Interviewer: The binder covers a surface of loops and helices, rich in arginine and lysine around a small hydrophobic patch, on the signal recognition particle 19 kDa protein from Candidatus Thorarchaeota.

The target sequence is: MKKHDRMLIFWPAYFEKNYTRLQGRKIPSNLAASDVTIDTLEEAAESSGFEYETEHDKRYPRNWSEKRGCIVVTSDEGHKKKRVMLMLAKGVRRVVAARESARLAETTKKEKKKHRK

The starting design, a minibinder of 72 residues, is: SIHEIFRRAGMGLFKDAAYRAAFEAQLERIGETDDIDAYADAFQLAILQVEEENGVELDYDADEFYEEARRY

Computed backbone of the complex, before any changes:
């Protein structure tokens, strides 16, 4: 049987906490994150060390999802799509958490500066 | 009931008592609901819990879970 390079397509909707599985979510909601965009997914793939390309203008064809874009991860061997998806999900949660922490820290810094002045 | 249908589906797919116990705990956590996604989430969470304990990766799919549920 001929070996074949595997290109794994991941859509932001897979990881969106506020979506039903019919709308495209593929992981448990408590492992998902809010407001997942293509930028979030790119950052997760980058930080996880995956080889990927982004296709910004593609539509998820299945359910008229409004979340545009996808990443195409090249899997040379050893990783099944479900495993890569869970690794990406962890990265997505990390990215979303870091963004929220940075936002809260910036808000706190502004409040402290105003009080001192 | 929808809860019992999905419970039987997951118990039919899981071969190991550890997976079945983890799944039962997840089912008790969510209770009876009409949200079929909650049952699929419970199924996946049970797998992940046991995988963490055993260091094993299992290839269960939510689509398999839904398909099995149709038999009941």

How do they meet?

Designer: The binder's third helix lies across target R21, R25, P28 and L86, and the loop after it runs past target K80 and K82. All structures and outcomes here are computed predictions about the interface, not measurements.

Interviewer: What does D37Q, in the third helix, do?

Designer: It makes the design far less likely to bind, by the model. Binder D37 forms a salt bridge with target R25, rests against R21 and hydrogen bonds to its backbone. With glutamine, the binder cannot be placed reliably. The new side chain is longer and neutral, so the lost charge is a plausible cause.

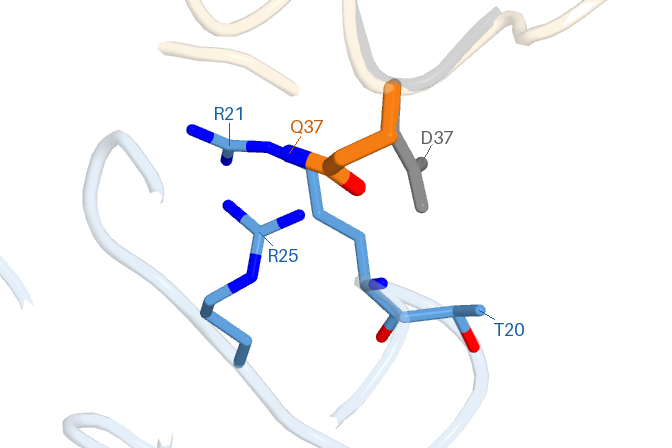
D37Q laid onto the earlier design's pose beside target T20, R21 and R25, with the old side chain gray, the new one orange and target residues blue. Here and below, any dashes link polar atoms that lie close in one sampled model; the text goes by what most predictions agree on, which may be fewer bonds.

Interviewer: And L48I, further along that helix?

Designer: The modelled interface improves, and the edit is carried forward. Binder L48 lies against target L86, while isoleucine touches P28 as well. Branching closer to the backbone seems to fit this hydrophobic patch better.

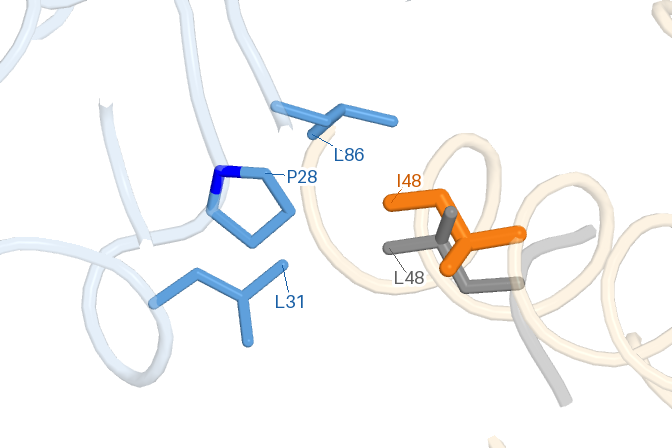
L48I with target P28, L31 and L86.

Interviewer: How does D41G, in the same helix, fare?

Designer: It is expected to reduce affinity sharply. Binder D41 pairs with the charges of target R21 and R25, touches P28 and hydrogen bonds to the backbone of S29. The variant has no dependable docked position. Glycine offers no side chain for those contacts and also tends to loosen a helix, and either could contribute.

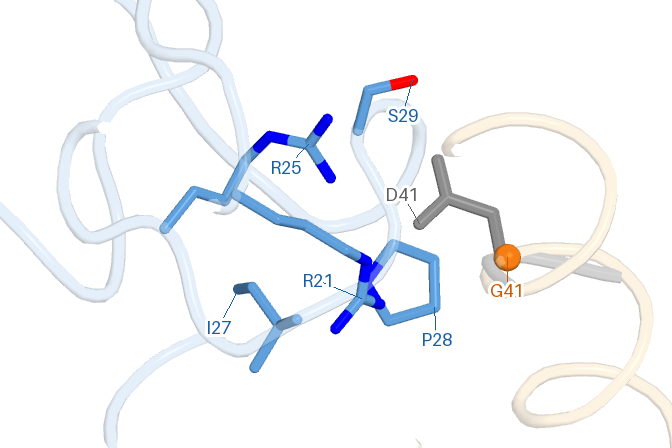
D41G laid onto the earlier design's pose, with target R21, R25, I27, P28 and S29.

Interviewer: What about L45F/D61Y, in the third helix and the following loop?

Designer: That variant is expected to be a weaker binder, so neither edit stays. In the best design so far, binder L45 sits against target P28, N30 and L31, while D61 makes no lasting contact. With both aromatic residues, the binder's placement becomes uncertain. Phenylalanine may crowd the patch, but its effect cannot be separated from the tyrosine's.

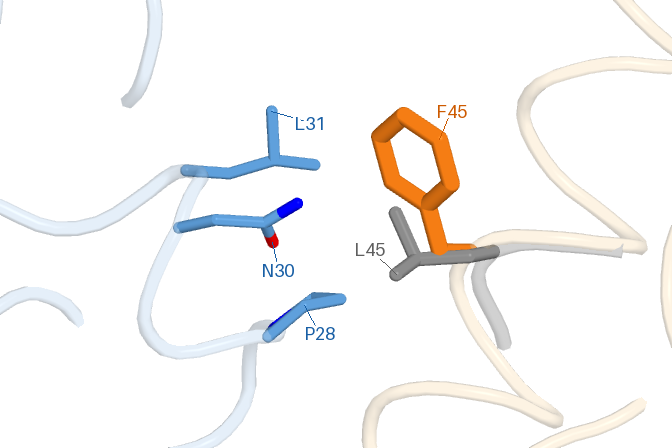
L45F with target P28, N30 and L31.

Interviewer: And L58S/Y66S, in that loop and the fourth helix?

Designer: The pair is expected to enhance affinity greatly, and both edits are kept. Binder L58 only grazes target K82, whereas S58 hydrogen bonds through its backbone to K80 and K82, and through its side chain to K82. Binder Y66 brushes target R21, and S66 has no regular partner. Elsewhere, binder D37 gains contact with target T20, Q44 with I27, and E57 hydrogen bonds to H79. A smaller residue may let the loop settle closer, though neither edit can take the credit alone.

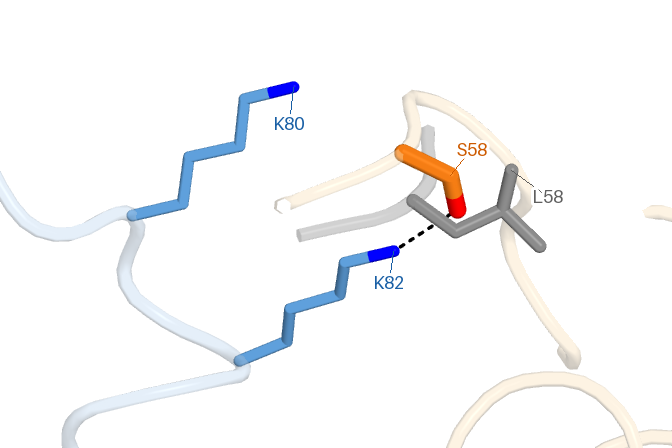
L58S with target K80 and K82.

Interviewer: Back in the third helix, what happens with Q44R?

Designer: The modelled interface deteriorates badly. Binder Q44 hydrogen bonds to target R21 and the backbone of K26, and lies against I27 and P28. Arginine leaves the model without a trustworthy arrangement of the complex. A long, positive side chain is probably unwelcome so near the target's own positive charges.

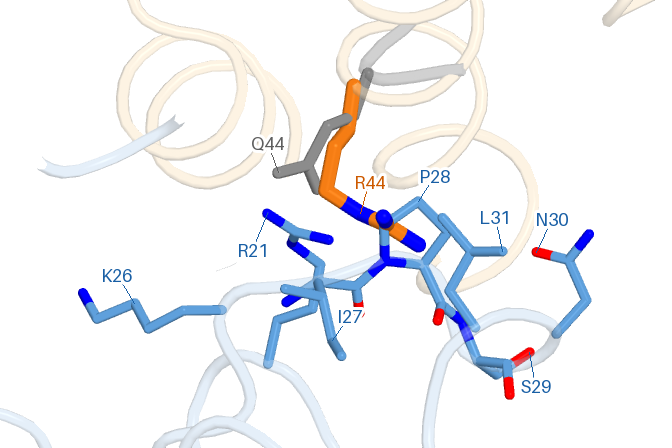
Q44R laid onto the earlier design's pose, with target R21, K26, I27, P28, S29, N30 and L31.

Interviewer: What does I2R do in the first helix?

Designer: The variant is more likely to bind, by the model, and becomes the best design so far. Neither isoleucine nor arginine touches the target consistently there. Meanwhile, binder E57 loses its hydrogen bonds to target H79 and K80, and binder S58 its backbone bond to K80. The contacts do not explain the gain.

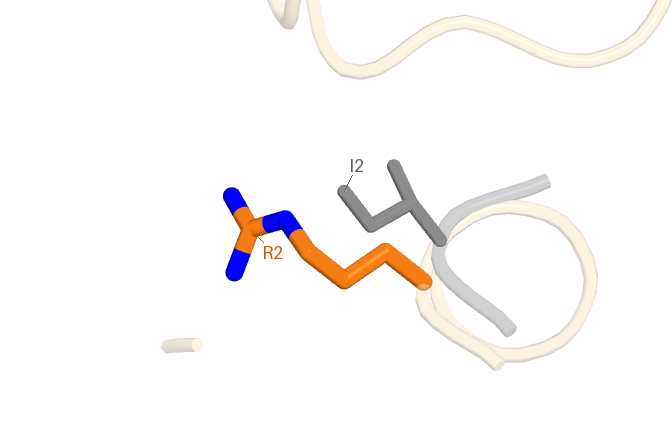
I2R, with no target residue close enough to be drawn.

Interviewer: And A17P, in the second helix?

Designer: Predicted affinity is about the same, so alanine stays. Neither residue engages the target. The loop hydrogen bonds lost with I2R return, while binder E57 gives up a salt bridge with target R83. Proline often disturbs a helix, but no cost shows at this interface.

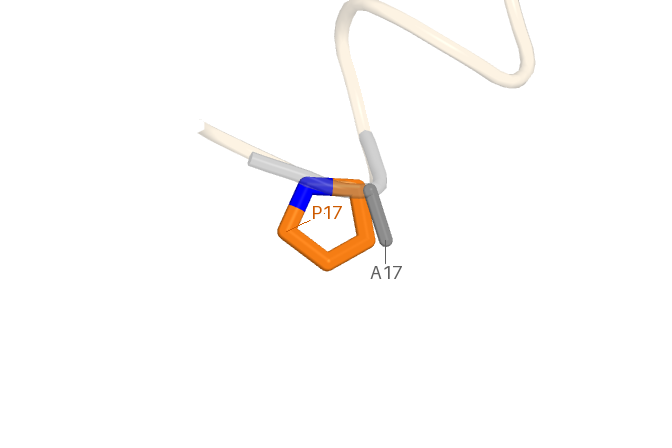
A17P, with no target residue near enough to show.

Interviewer: How does Q44F compare with the best design so far?

Designer: It is about as likely to bind, by the model, and is not adopted. Phenylalanine loses glutamine's hydrogen bonds to target R21 and K26, keeps contact with I27 and P28, and reaches K82, M85 and L86. Binder I47 also meets target K82 and binder E57 meets H79, while I48 leaves P28. Broader nonpolar contact appears to make up for the lost polar bonds.

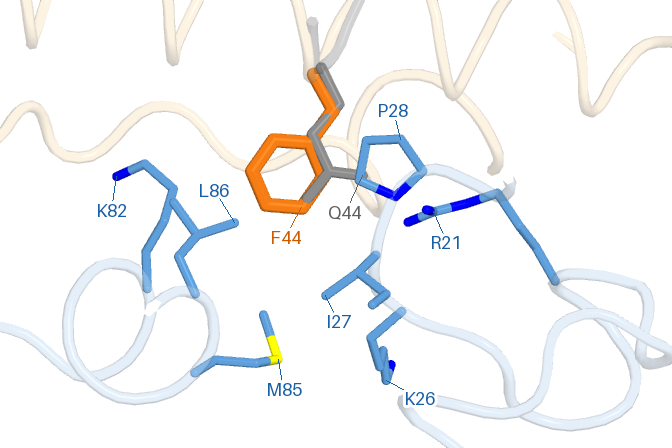
Q44F with target R21, K26, I27, P28, K82, M85 and L86.

Interviewer: And Q44V?

Designer: That is expected to be a much weaker binder. Of glutamine's partners, valine retains only target P28. Binder S58 also loses its side-chain bond to target K82, although E57 picks up contacts with H79 and K80. Valine cannot make glutamine's hydrogen bonds and is presumably too short to compensate as phenylalanine does.

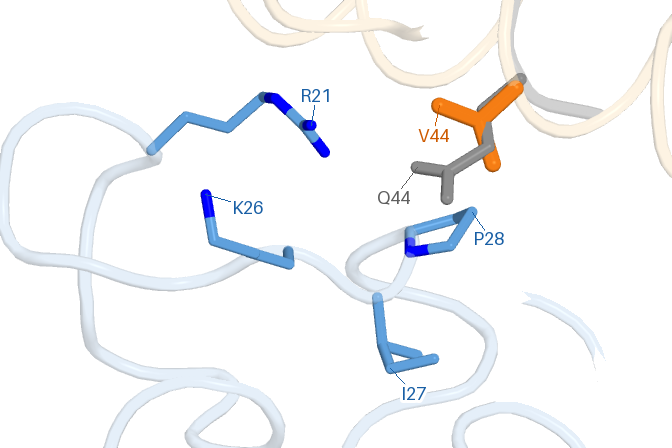
Q44V with target R21, K26, I27 and P28.

Interviewer: What comes of E57D/A62V, in the loop and the fourth helix?

Designer: The modelled interface holds level, and the pair is left out. Binder E57 lies along target R83 in a salt bridge, while the shorter D57 touches and hydrogen bonds to K80 instead. Binder position 62 only skims target R21 with either residue, and binder D63 loses its salt bridge with K26. The loop seems able to trade one partner for another.

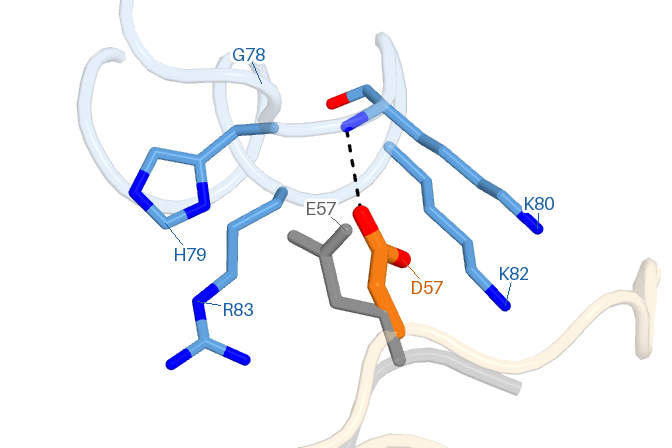
E57D with target G78, H79, K80, K82 and R83.

Interviewer: What about D41L in the third helix?

Designer: By the model, binding becomes far less likely. Aspartate bridges target R21 and R25 and hydrogen bonds to both the backbone and side chain of S29. Leucine can do none of this, and no convincing bound position emerges. Since leucine suits helices well yet fares as badly as glycine, the missing carboxylate is the likelier explanation for both.

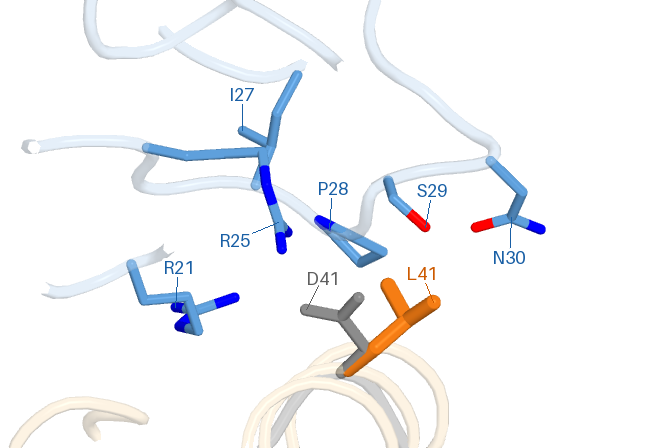
D41L laid onto the earlier design's pose, with target R21, R25, I27, P28, S29 and N30.

Interviewer: And D37E, a helical turn earlier?

Designer: It is expected to reduce affinity. Glutamate preserves the contacts with target T20 and R21 and the salt bridge with R25, but binder A40 no longer rests on R21. The extra length may nudge the helix away. The setback is smaller than with glutamine, which suggests that both charge and reach matter here.

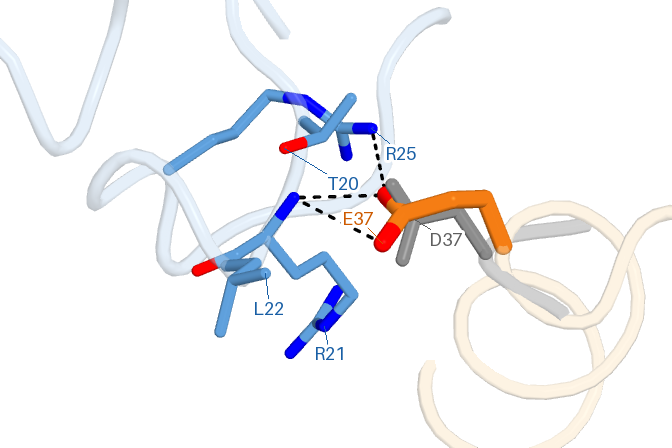
D37E with target T20, R21, L22 and R25.

Interviewer: How does S58A, in the loop, turn out?

Designer: Expected affinity hardly moves, and serine stays. Alanine keeps the backbone hydrogen bond to target K82 and loses the side-chain one, while binder E57 shifts from target R83 to K80. The hydroxyl therefore looks dispensable. Whatever this position contributes to L58S/Y66S may come from small size and backbone placement.

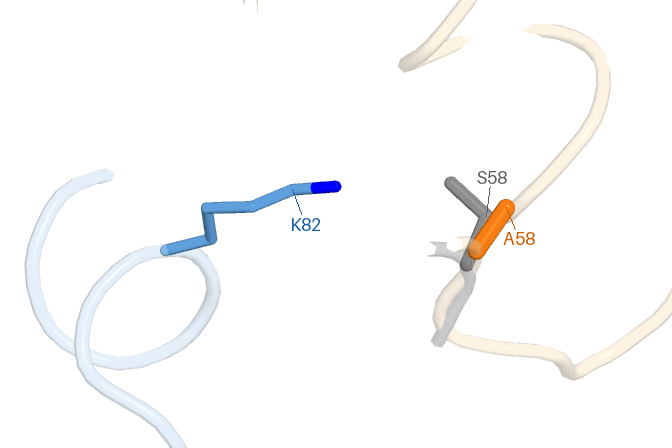
S58A with target K82.

Interviewer: What does D41F/Q44Y do to the third helix?

Designer: The modelled interface deteriorates severely. The original residues make polar contacts with target R21, R25, K26 and S29, and with both replaced by rings, the model cannot settle on a placement. Losing binder D41 could be enough, given the other edits there, so this says little about tyrosine at 44 alone.

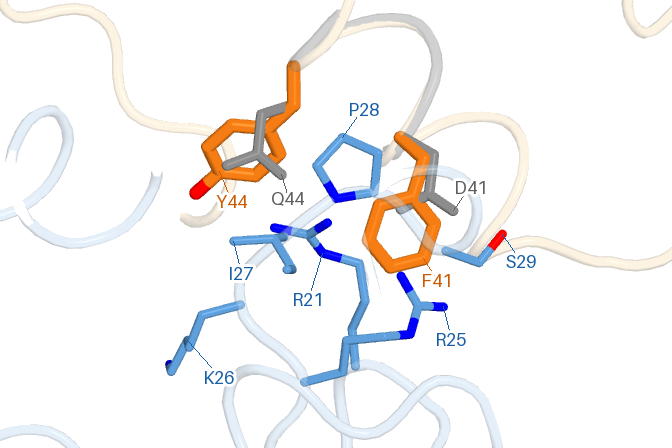
D41F/Q44Y laid onto the earlier design's pose, with target R21, R25, K26, I27, P28 and S29.

Interviewer: And D63S, in the fourth helix?

Designer: The variant is expected to bind about equally well and is not carried forward. Binder D63 forms salt bridges with target R21 and K26, whereas serine has no stable contact. Binder E57 gains contacts with target K80. Those may compensate, or the bridges may be worth little, as is common for charge pairs exposed to water.

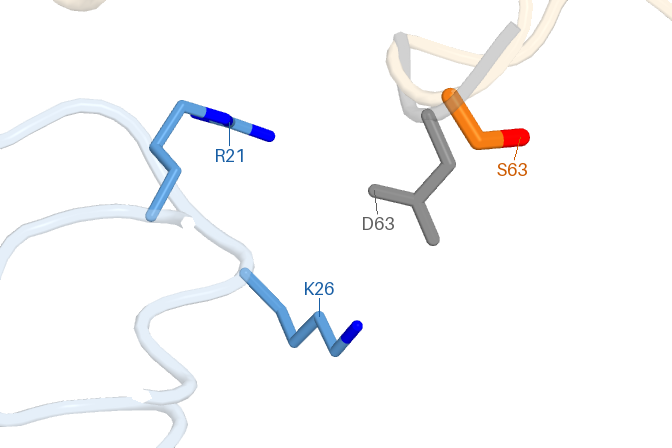
D63S with target R21 and K26.

Interviewer: What happens with Y60P in the loop?

Designer: A large loss of affinity is predicted. Binder Y60 hydrogen bonds through its backbone to target K82, which proline scarcely reaches. Binder S58 loses its backbone bond to K82 too, while Q44 parts from target I27 and I48 from P28. Proline lacks an amide hydrogen and restricts the backbone, so it probably distorts the loop and shifts the neighbouring helix.

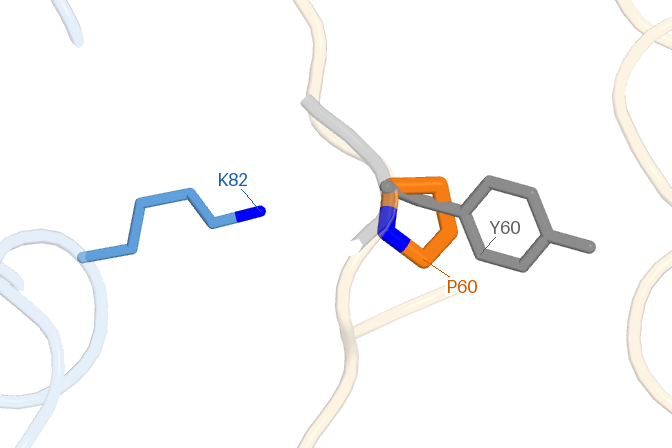
Y60P with target K82.

Interviewer: Which design is best overall?

Designer: The one carrying I2R/L48I/L58S/Y66S. It is expected to be a much stronger binder than the start, and its interface is predicted with confidence.

Its sequence is: SRHEIFRRAGMGLFKDAAYRAAFEAQLERIGETDDIDAYADAFQLAIIQVEEENGVESDYDADEFSEEARRY

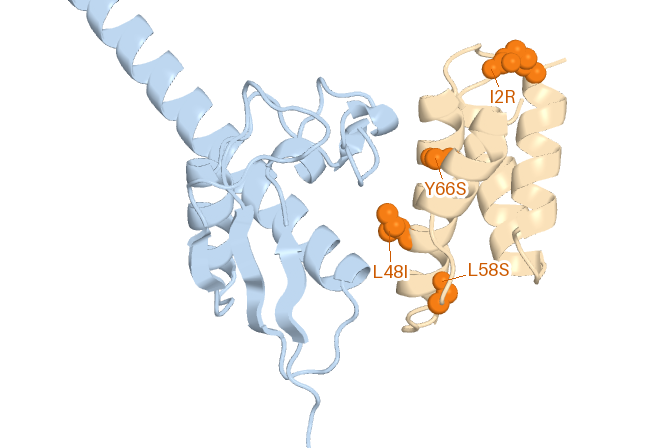
The whole final complex, with the target pale blue, the binder pale orange and the side chains that differ from the start as orange spheres.

Interviewer: So what does this target want from a binder?

Designer: The predictions favor short acidic side chains facing target R21 and R25, with aspartate at binder positions 37 and 41. Position 44 needs either glutamine's hydrogen bonds or phenylalanine's wide nonpolar reach. Over target P28 and L86, they favor aliphatic residues, with leucine retained at 45 and isoleucine preferred at 48.

In the binder's loop, they favor a backbone free to hydrogen bond to target K82 from positions 58 and 60, with serine or alanine at 58. The salt bridges from positions 57 and 63 appear negotiable. Arginine at 2 is favored for no evident reason, and serine at 66 is supported only alongside L58S.

The things to avoid, by the model, are removing the charge at 37 or 41, lengthening 37, putting arginine or valine at 44, combining L45F with D61Y, and placing proline at 60.